# Reshaping a helical minibinder against a DUF523 protein

The starting design was an 86-residue helical minibinder, and its target was a DUF523 domain-containing protein from Bacillota.

Target sequence: MILVSACLLGDNCKYNGGNNYTKEIARLKRDIVLPVCPEELGGLLTPRLPAQFDRADGEALLDGRCKVWDAKGNDVTQNFLSGAAKALAMAQRRGVHTAILKERSPSCGVSSVYITERGTAPVVGMGVTAALLKKNGIKVLSDEKLHQWLPLIERDL

Starting binder: QRLSASEYKRRLDDIARRMAAYPQVREDAEELREIVRAIPDDAGPEPLRRAFGILIHIARELQDAGLDPELVAEANALWAHFKRQN

A model of the two together, with the target as the first chain:
């Protein structure tokens, strides 16, 4: 069972109601895929205002050292934390050991995220769901590195 | 150079209008234009900061699509100016 950011499978759960459909990921068999949108799990609507960290990343968010704000200035930190916790609970119930996550998402970023100060320049860091899954022994894979991990995943299926 | 709220609104609207030329972001860009139009000409910085948050998210979509790096750079430059002033 592999947890996958739902937008990569064509689910219209991006903040703007779009998706991030990725053909190679969507071809994984449905019975081994657990689609998750942590932001919707945390009670955010689709569509919704875009959100970002004020500083640092998802590891800092888990530690209470930063916040996530939407574009109207609402503090959506608890929605992001709740979504991460629910995603982990689903992963643990289904015996998930690997997650394929959308890079640069404030929930799912694997190696980079955005912060308010840096505009369109990402910083090194993790989304809050990615960080929580990793802390709990789940291997997190970036959608942007699929060429590196996809052959290994297919070998082990 | 220091800019008034109305000058920021005009520059935000101009960038959003040009972003709307790209189908990938057209609906978001048109929504941003409506948000900017609703900001009072004498507003403090908070409504503008919110509009910049949306602008930068749209700029990230263009950047990820490899579209119009000069417009992306303009969005970043205007945001940097706003931060220095406010």
């Amino acid at each position: 069972m592999i947890l996958v950011s739902a937008c990569l499978l064509g689910d219209n759960c991006k903040y703007n109601g779009g998706n991030n459909y990725t053909k190679e990921i969507a071809r994984l068999k449905r019975d081994i895929v657990l689609p998750v949108c942590p932001e919707e799990l945390g009670g955010l609507l689709t569509p919704r205002l875009p959100a970002q960290f004020d500083r640092a990343d998802g590891e800092a968010l888990l530690d209470g050292r930063c916040k996530v704000w939407d574009a109207k200035g609402n503090d959506v930190t608890q929605n992001f934390l709740s979504g991460a916790a629910k995603a982990l609970a689903m992963a643990q119930r289904r015996g998930v050991h690997t997650a394929i996550l959308k890079e640069r998402s404030p929930s799912c970023g694997v190696s980079s995220v955005y912060i308010t100060e840096r505009g369109t320049a990402p910083v090194v860091g993790m989304g809050v769901t990615a960080a929580l899954l990793k802390k709990n022994g789940i291997k997190v894979l970036s959608d942007e590195k699929l060429h590196q991990w996809l052959p290994l995943i297919e070998r082990d299926l | 150079q220091r800019l008034s709220a109305s000058e920021y609104k005009r520059r935000l609207d101009d960038i959003a209008r040009r972003m709307a030329a790209y189908p990938q972001v057209r609906e978001d860009a048109e929504e941003l234009r409506e948000i900017v139009r609703a900001i009072p000409d004498d507003a403090g910085p908070e409504p503008l900061r919110r509009a910049f948050g949306i602008l930068i998210h749209i700029a990230r979509e263009l950047q990820d699509a490899g579209l119009d790096p000069e417009l992306v750079a303009e969005a970043n430059a205007l945001w940097a100016h706003f931060k220095r002033q406010n």

All structures and binding outcomes here were predicted computationally, not measured.

The binder engaged mainly through its third and fourth helices. Its R50, I54 and H57 lay against the target around P50, Q52, A71 and K72, while its I56, R60, Q63, V72, N76, W79 and K83 lined the target's stretch from Y114 to T120. Binder E61 and D64 formed salt bridges with target K14 and R104, and binder D28 hydrogen-bonded to target N16.

Each mutant was built on the running best, initially this design, and compared with it. All substitutions were in the binder.

## Q63S

Q63, in helix 3, hydrogen-bonded to target T120. Shortening it to serine was predicted to be roughly binding-neutral, so the starting design stayed. S63 made no stable contact, but the binder shifted, bringing I54 against target K72 and H57 against target A71, which may have offset the loss.

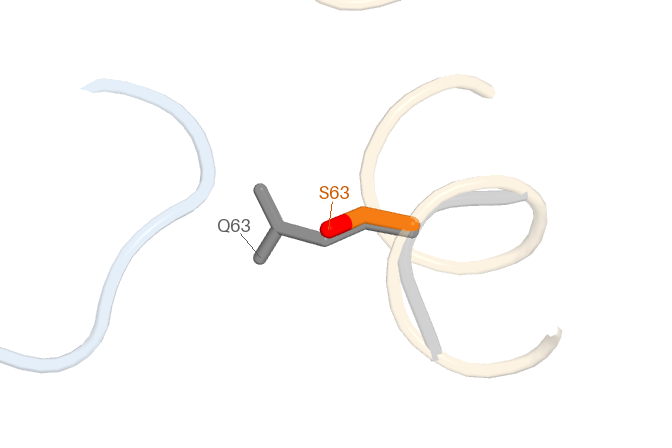
Q63S, with the old binder overlaid on the new pose: old side chain gray, new one orange, and target residues, blue in other close-ups, too distant to draw. Here and below, any dashes link polar atoms that lie close in one sampled model; the text counts only contacts that most of the models share.

## R50I and K83L

R50 and K83 hydrogen-bonded to the target backbone at K72 and E117, respectively. With both made hydrophobic, predicted affinity rose, and the pair was carried forward. I50 rested against target K72, while L83 only grazed E117. Lysine's long hydrocarbon stem may suit a nonpolar neighbor, though neither substitution was tested alone.

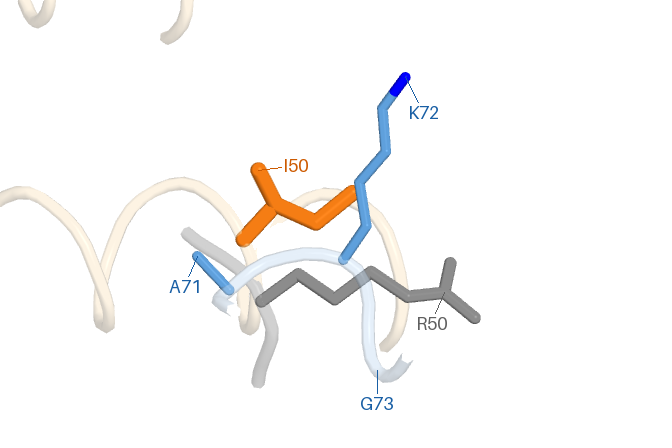
R50I beside target A71, K72 and G73.

## R60L and Q63N

R60, in helix 3, hydrogen-bonded to target Q52 and the G119 backbone and lay against Y114 and T120; Q63 bonded to target T120. These substitutions made for a worse predicted binder and were dropped. L60 kept the packing but could not make the hydrogen bonds, and N63 hardly reached T120. Either loss could have mattered.

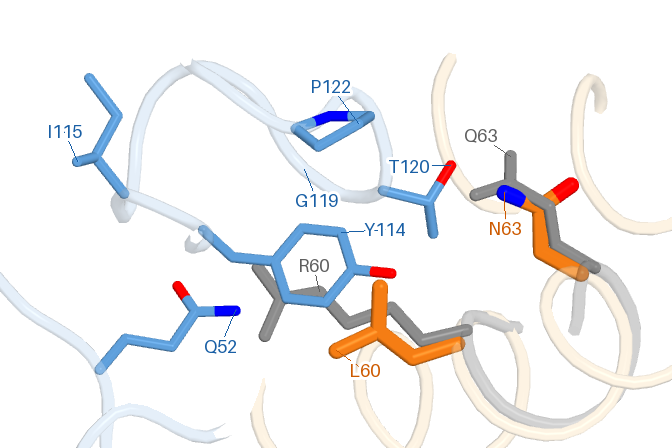
R60L and Q63N near target Q52, Y114, G119 and T120.

## I35R

I35, in helix 2, had no consistent contact with the target. I35R was a predicted gain for binding and joined the running best. The arginine found no regular partner either, so the contacts did not explain the improvement.

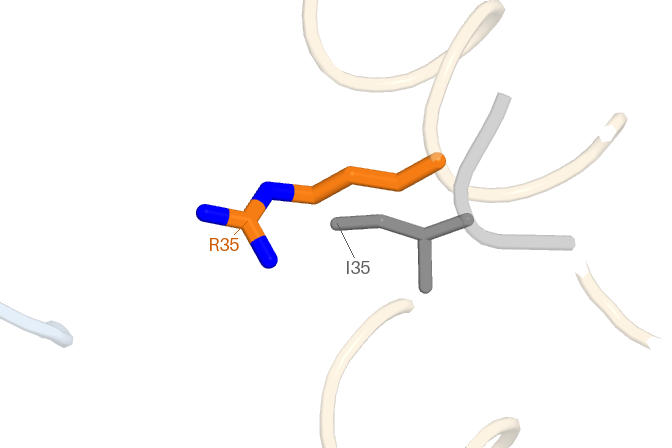
I35R, with no target residue near enough to draw.

## D28R and N76R

D28, in helix 2, bonded to target N16, and N76, in helix 4, bonded to and packed against target T120. When both became arginine, predicted affinity fell sharply, and the mutant was discarded. It had no reliable docking position. Arginine may have been too long to replace the snug N76, but this pair alone could not assign blame.

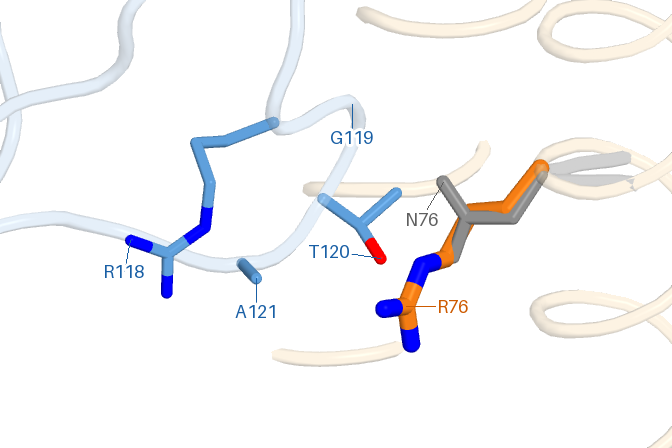
N76R overlaid on the earlier pose, near target R118, G119, T120 and A121.

## I50D and R60A

I50 lay against target A71 and K72, while R60 linked target Q52 with Y114, G119 and T120. The pair made for a far worse binder in the prediction, with no dependable placement, and was rejected. Plausibly, aspartate spoiled a nonpolar contact while alanine removed most of the arginine's reach.

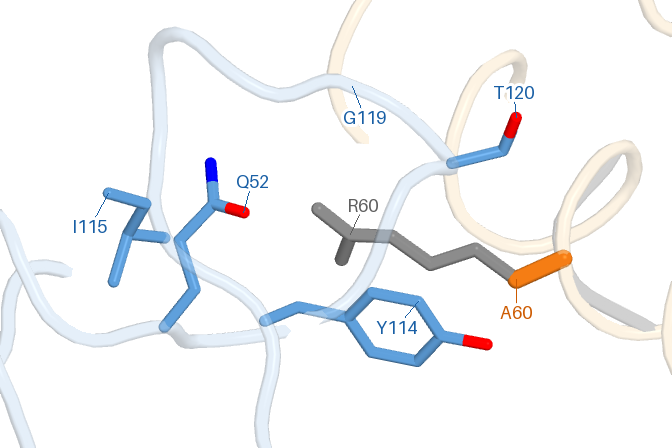
R60A overlaid on the earlier pose, near target Q52, Y114, G119 and T120.

## A59E and L83Y

A59 only brushed target T120, as L83 did target T116 and E117. Enlarging both was a large predicted loss for binding, and neither was kept. The complex became uncertain, leaving no contacts to interpret; the added bulk or charge may have fitted poorly.

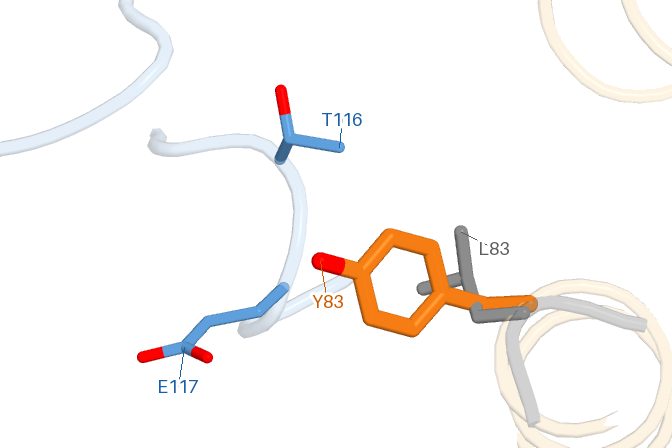
L83Y overlaid on the earlier pose, beside target T116 and E117.

## H57G and R60F

H57 touched target Y15 and P50, a helical turn from R60 and its bonds to target Q52 and G119. With these substitutions, computed affinity dropped steeply, and the running best stood. F60 still met target Y114 and T120 but made no hydrogen bonds, and G57 scarcely reached P50. Links to target N16 and K14 also vanished. Besides giving up packing, glycine may have loosened the helix.

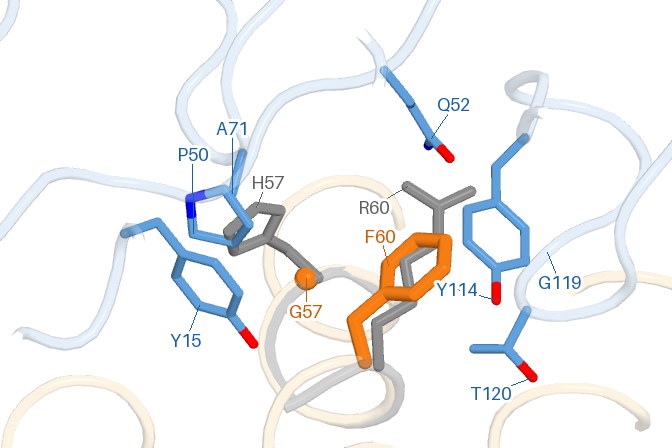
H57G and R60F, with the old binder overlaid on the new pose, near target Y15, P50, Q52, Y114 and T120.

## I56R and N76D

I56 sat against target G119, and N76 bonded to target T120. Putting charges at both positions made for a much worse predicted binder, which had no convincing orientation and was set aside. Arginine may have crowded the loop, and aspartate lacks the amide group that lets asparagine donate hydrogen bonds.

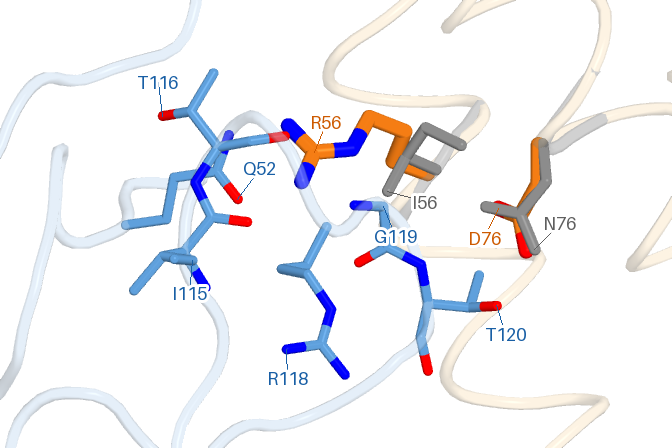
I56R and N76D overlaid on the earlier pose, near target T116, G119 and T120.

## R60Q and N76Q

R60 bonded to target Q52 and G119, and N76 to target T120. Glutamine at both was a predicted loss for binding and was not kept. Both glutamines preserved those bonds, but Q76 no longer packed against T120. Binder Q63 traded a T120 bond for one to target Y114, and H57 left target Y15. Keeping polar partners was apparently not enough without the same fit.

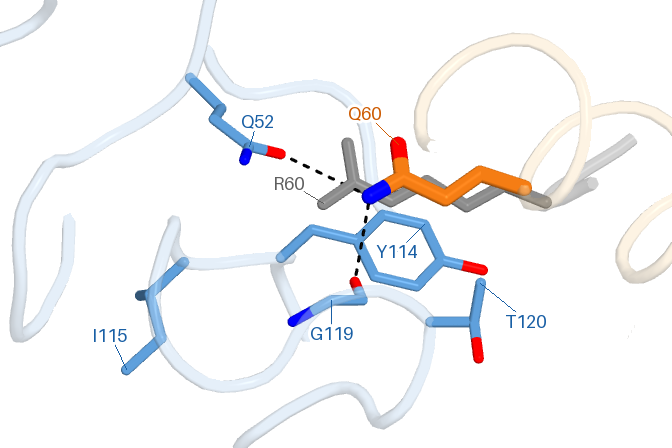
R60Q among target Q52, Y114, G119 and T120.

## I56T

Here I56, the helix 3 residue against target G119, changed alone. Predicted affinity plunged, and isoleucine stayed. No trustworthy bound arrangement emerged. Threonine branches like isoleucine but is smaller and polar, suggesting that this spot needed hydrophobic bulk.

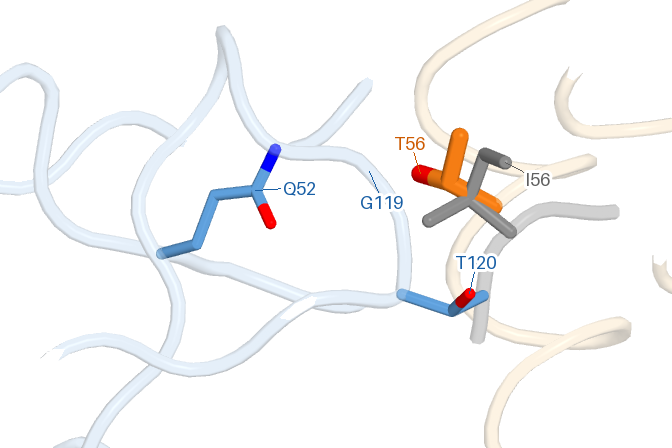
I56T near target Q52, G119 and T120.

## R60N

R60 spanned target Q52, Y114, G119 and T120. R60N made for a far worse modelled binder and was dropped. The mutant could not be placed with confidence, probably because asparagine, though polar, lacked arginine's length and charge.

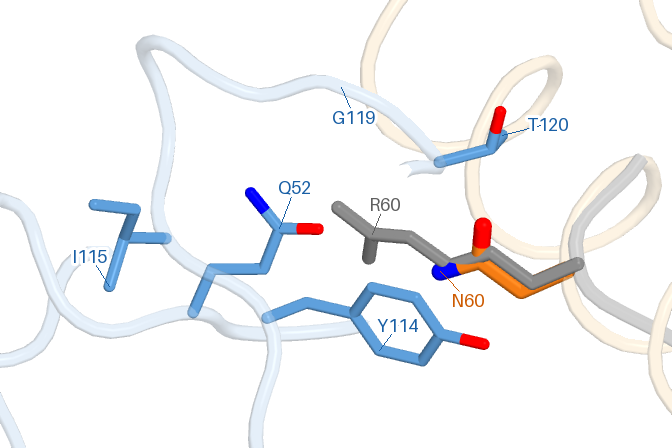
R60N near target Q52, Y114, G119 and T120.

## L12I

L12, in helix 1, had no lasting target contact. L12I was about binding-neutral in the prediction and was not adopted. I12 also stayed off the target, as might be expected of a conservative swap outside the interface.

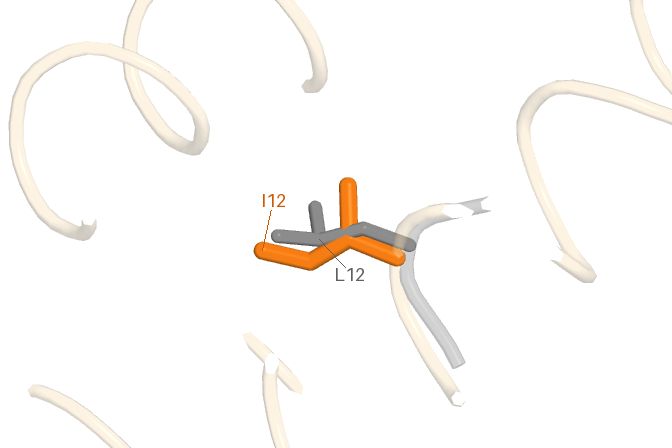
L12I, with no target residue close enough to show.

## D28R

D28, still bonded to target N16, now changed on its own. Predicted affinity rose, giving a new running best.

R28 itself only skimmed target P50 and A71, but the binder shifted. Its E31 formed a salt bridge with target K72, its R35 bonded to that lysine's backbone, and its I54 packed against it. These gains apparently outweighed I50 leaving target K72 and H57 leaving target Y15 and P50. The result also pointed to N76R as the likely problem in the earlier pair.

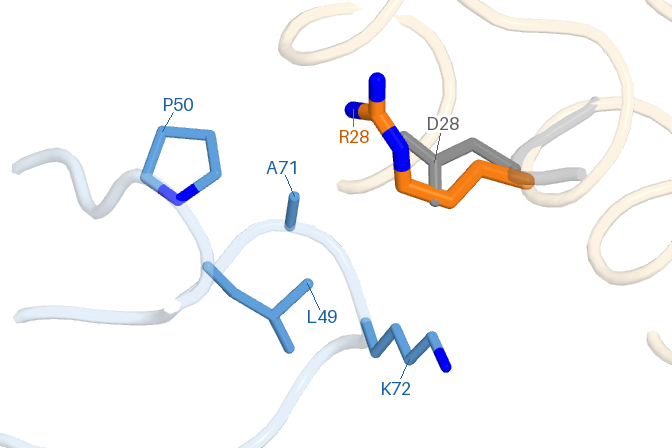
D28R, with the old binder overlaid on the new pose, near target L49, P50, A71 and K72.

## Q63S on the shifted binder

Q63 bonded to and packed against target T120. This time Q63S made for a worse predicted binder, so glutamine stayed. Serine again lost touch with the target, but no new contacts appeared elsewhere, which may explain why a once-neutral substitution now carried a cost.

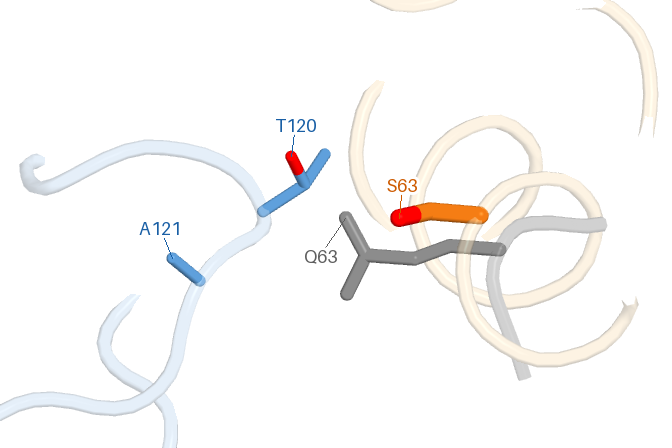
Q63S beside target T120 and A121.

## R60K

R60 now bonded to target Q52 and lay against Q52, Y114 and T120. R60K was a computed loss for binding and was rejected. Lysine kept Y114 and T120 but lost Q52, and binder I56 slipped off T120. Positive charge alone seemed unable to replace arginine's flat, hydrogen-bonding guanidinium group.

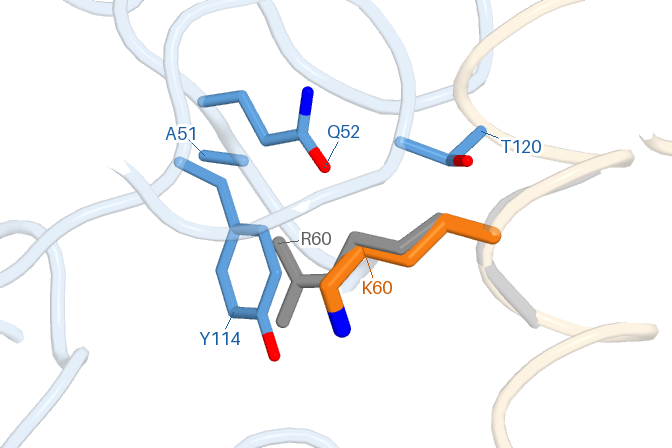
R60K near target A51, Q52, Y114 and T120.

## I56L

In the shifted pose, I56 nestled against target T116 and T120. With leucine there, predicted affinity fell, and the running best was unchanged. L56 touched T116 and G119 but not T120. Since the two side chains are isomers, shape probably mattered as well as hydrophobicity.

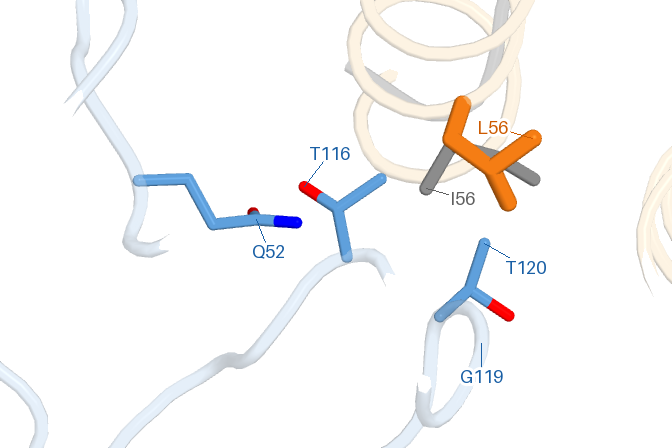
I56L among target Q52, T116, G119 and T120.

## H57I and V72N

H57 lay against target Q52, D70 and A71 and bonded to the W69 backbone, while V72, in helix 4, just brushed target T120. The pair made for a better predicted binder and was kept. I57 gave up the backbone bond but added target P50 to its packing, and binder E61 also reached P50. N72 hydrogen-bonded to T120 and packed against it. Either substitution, or both, could have supplied the gain.

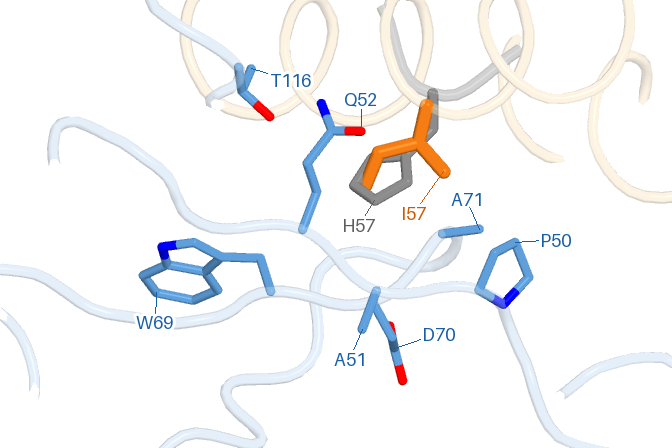
H57I near target P50, Q52, W69, D70 and A71.

## What this target wants

The overall best design carried D28R, I35R, R50I, H57I, V72N and K83L. It was predicted to bind far better than the start, with a confidently modelled interface.

Final binder: QRLSASEYKRRLDDIARRMAAYPQVRERAEELRERVRAIPDDAGPEPLRIAFGILIIIARELQDAGLDPELNAEANALWAHFLRQN

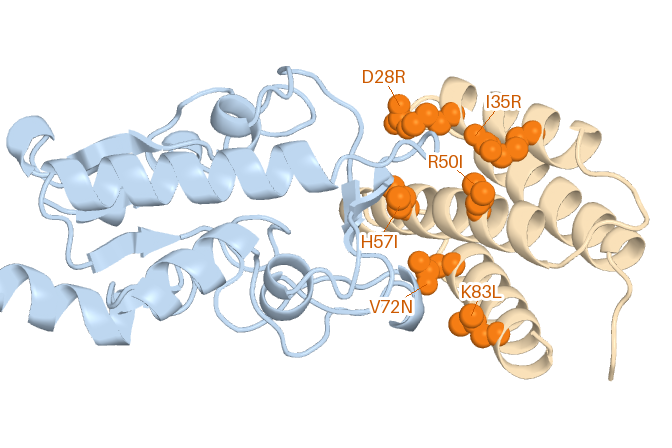
The final complex, with the target pale blue, the binder pale orange and the substituted side chains as orange spheres.

The predictions favored surrounding target T120 with amide side chains, at binder Q63, N72 and N76. Beside these, they favored isoleucine at 56, against target T116, G119 and T120, and arginine at 60, bonding to target Q52 while lying against Y114 and T120. Binder W79 covered target T116 and E117, with L83 also against E117.

On the adjoining patch, the favored design put isoleucines at 54 and 57 against target P50, Q52 and D70 through G73. Binder E31 and R35 held target K72 by a salt bridge and a backbone hydrogen bond, and R28 rested on target L49. Support for the substitutions at 50, 57, 72 and 83 came only from pairs.

The predictions argued against replacing R60 or I56, even with close relatives, and against shortening Q63 once the binder had shifted. Every mutant that altered N76 also fared worse, as did those with glycine at 57 or glutamate at 59, though each carried a second substitution that may have shared the blame.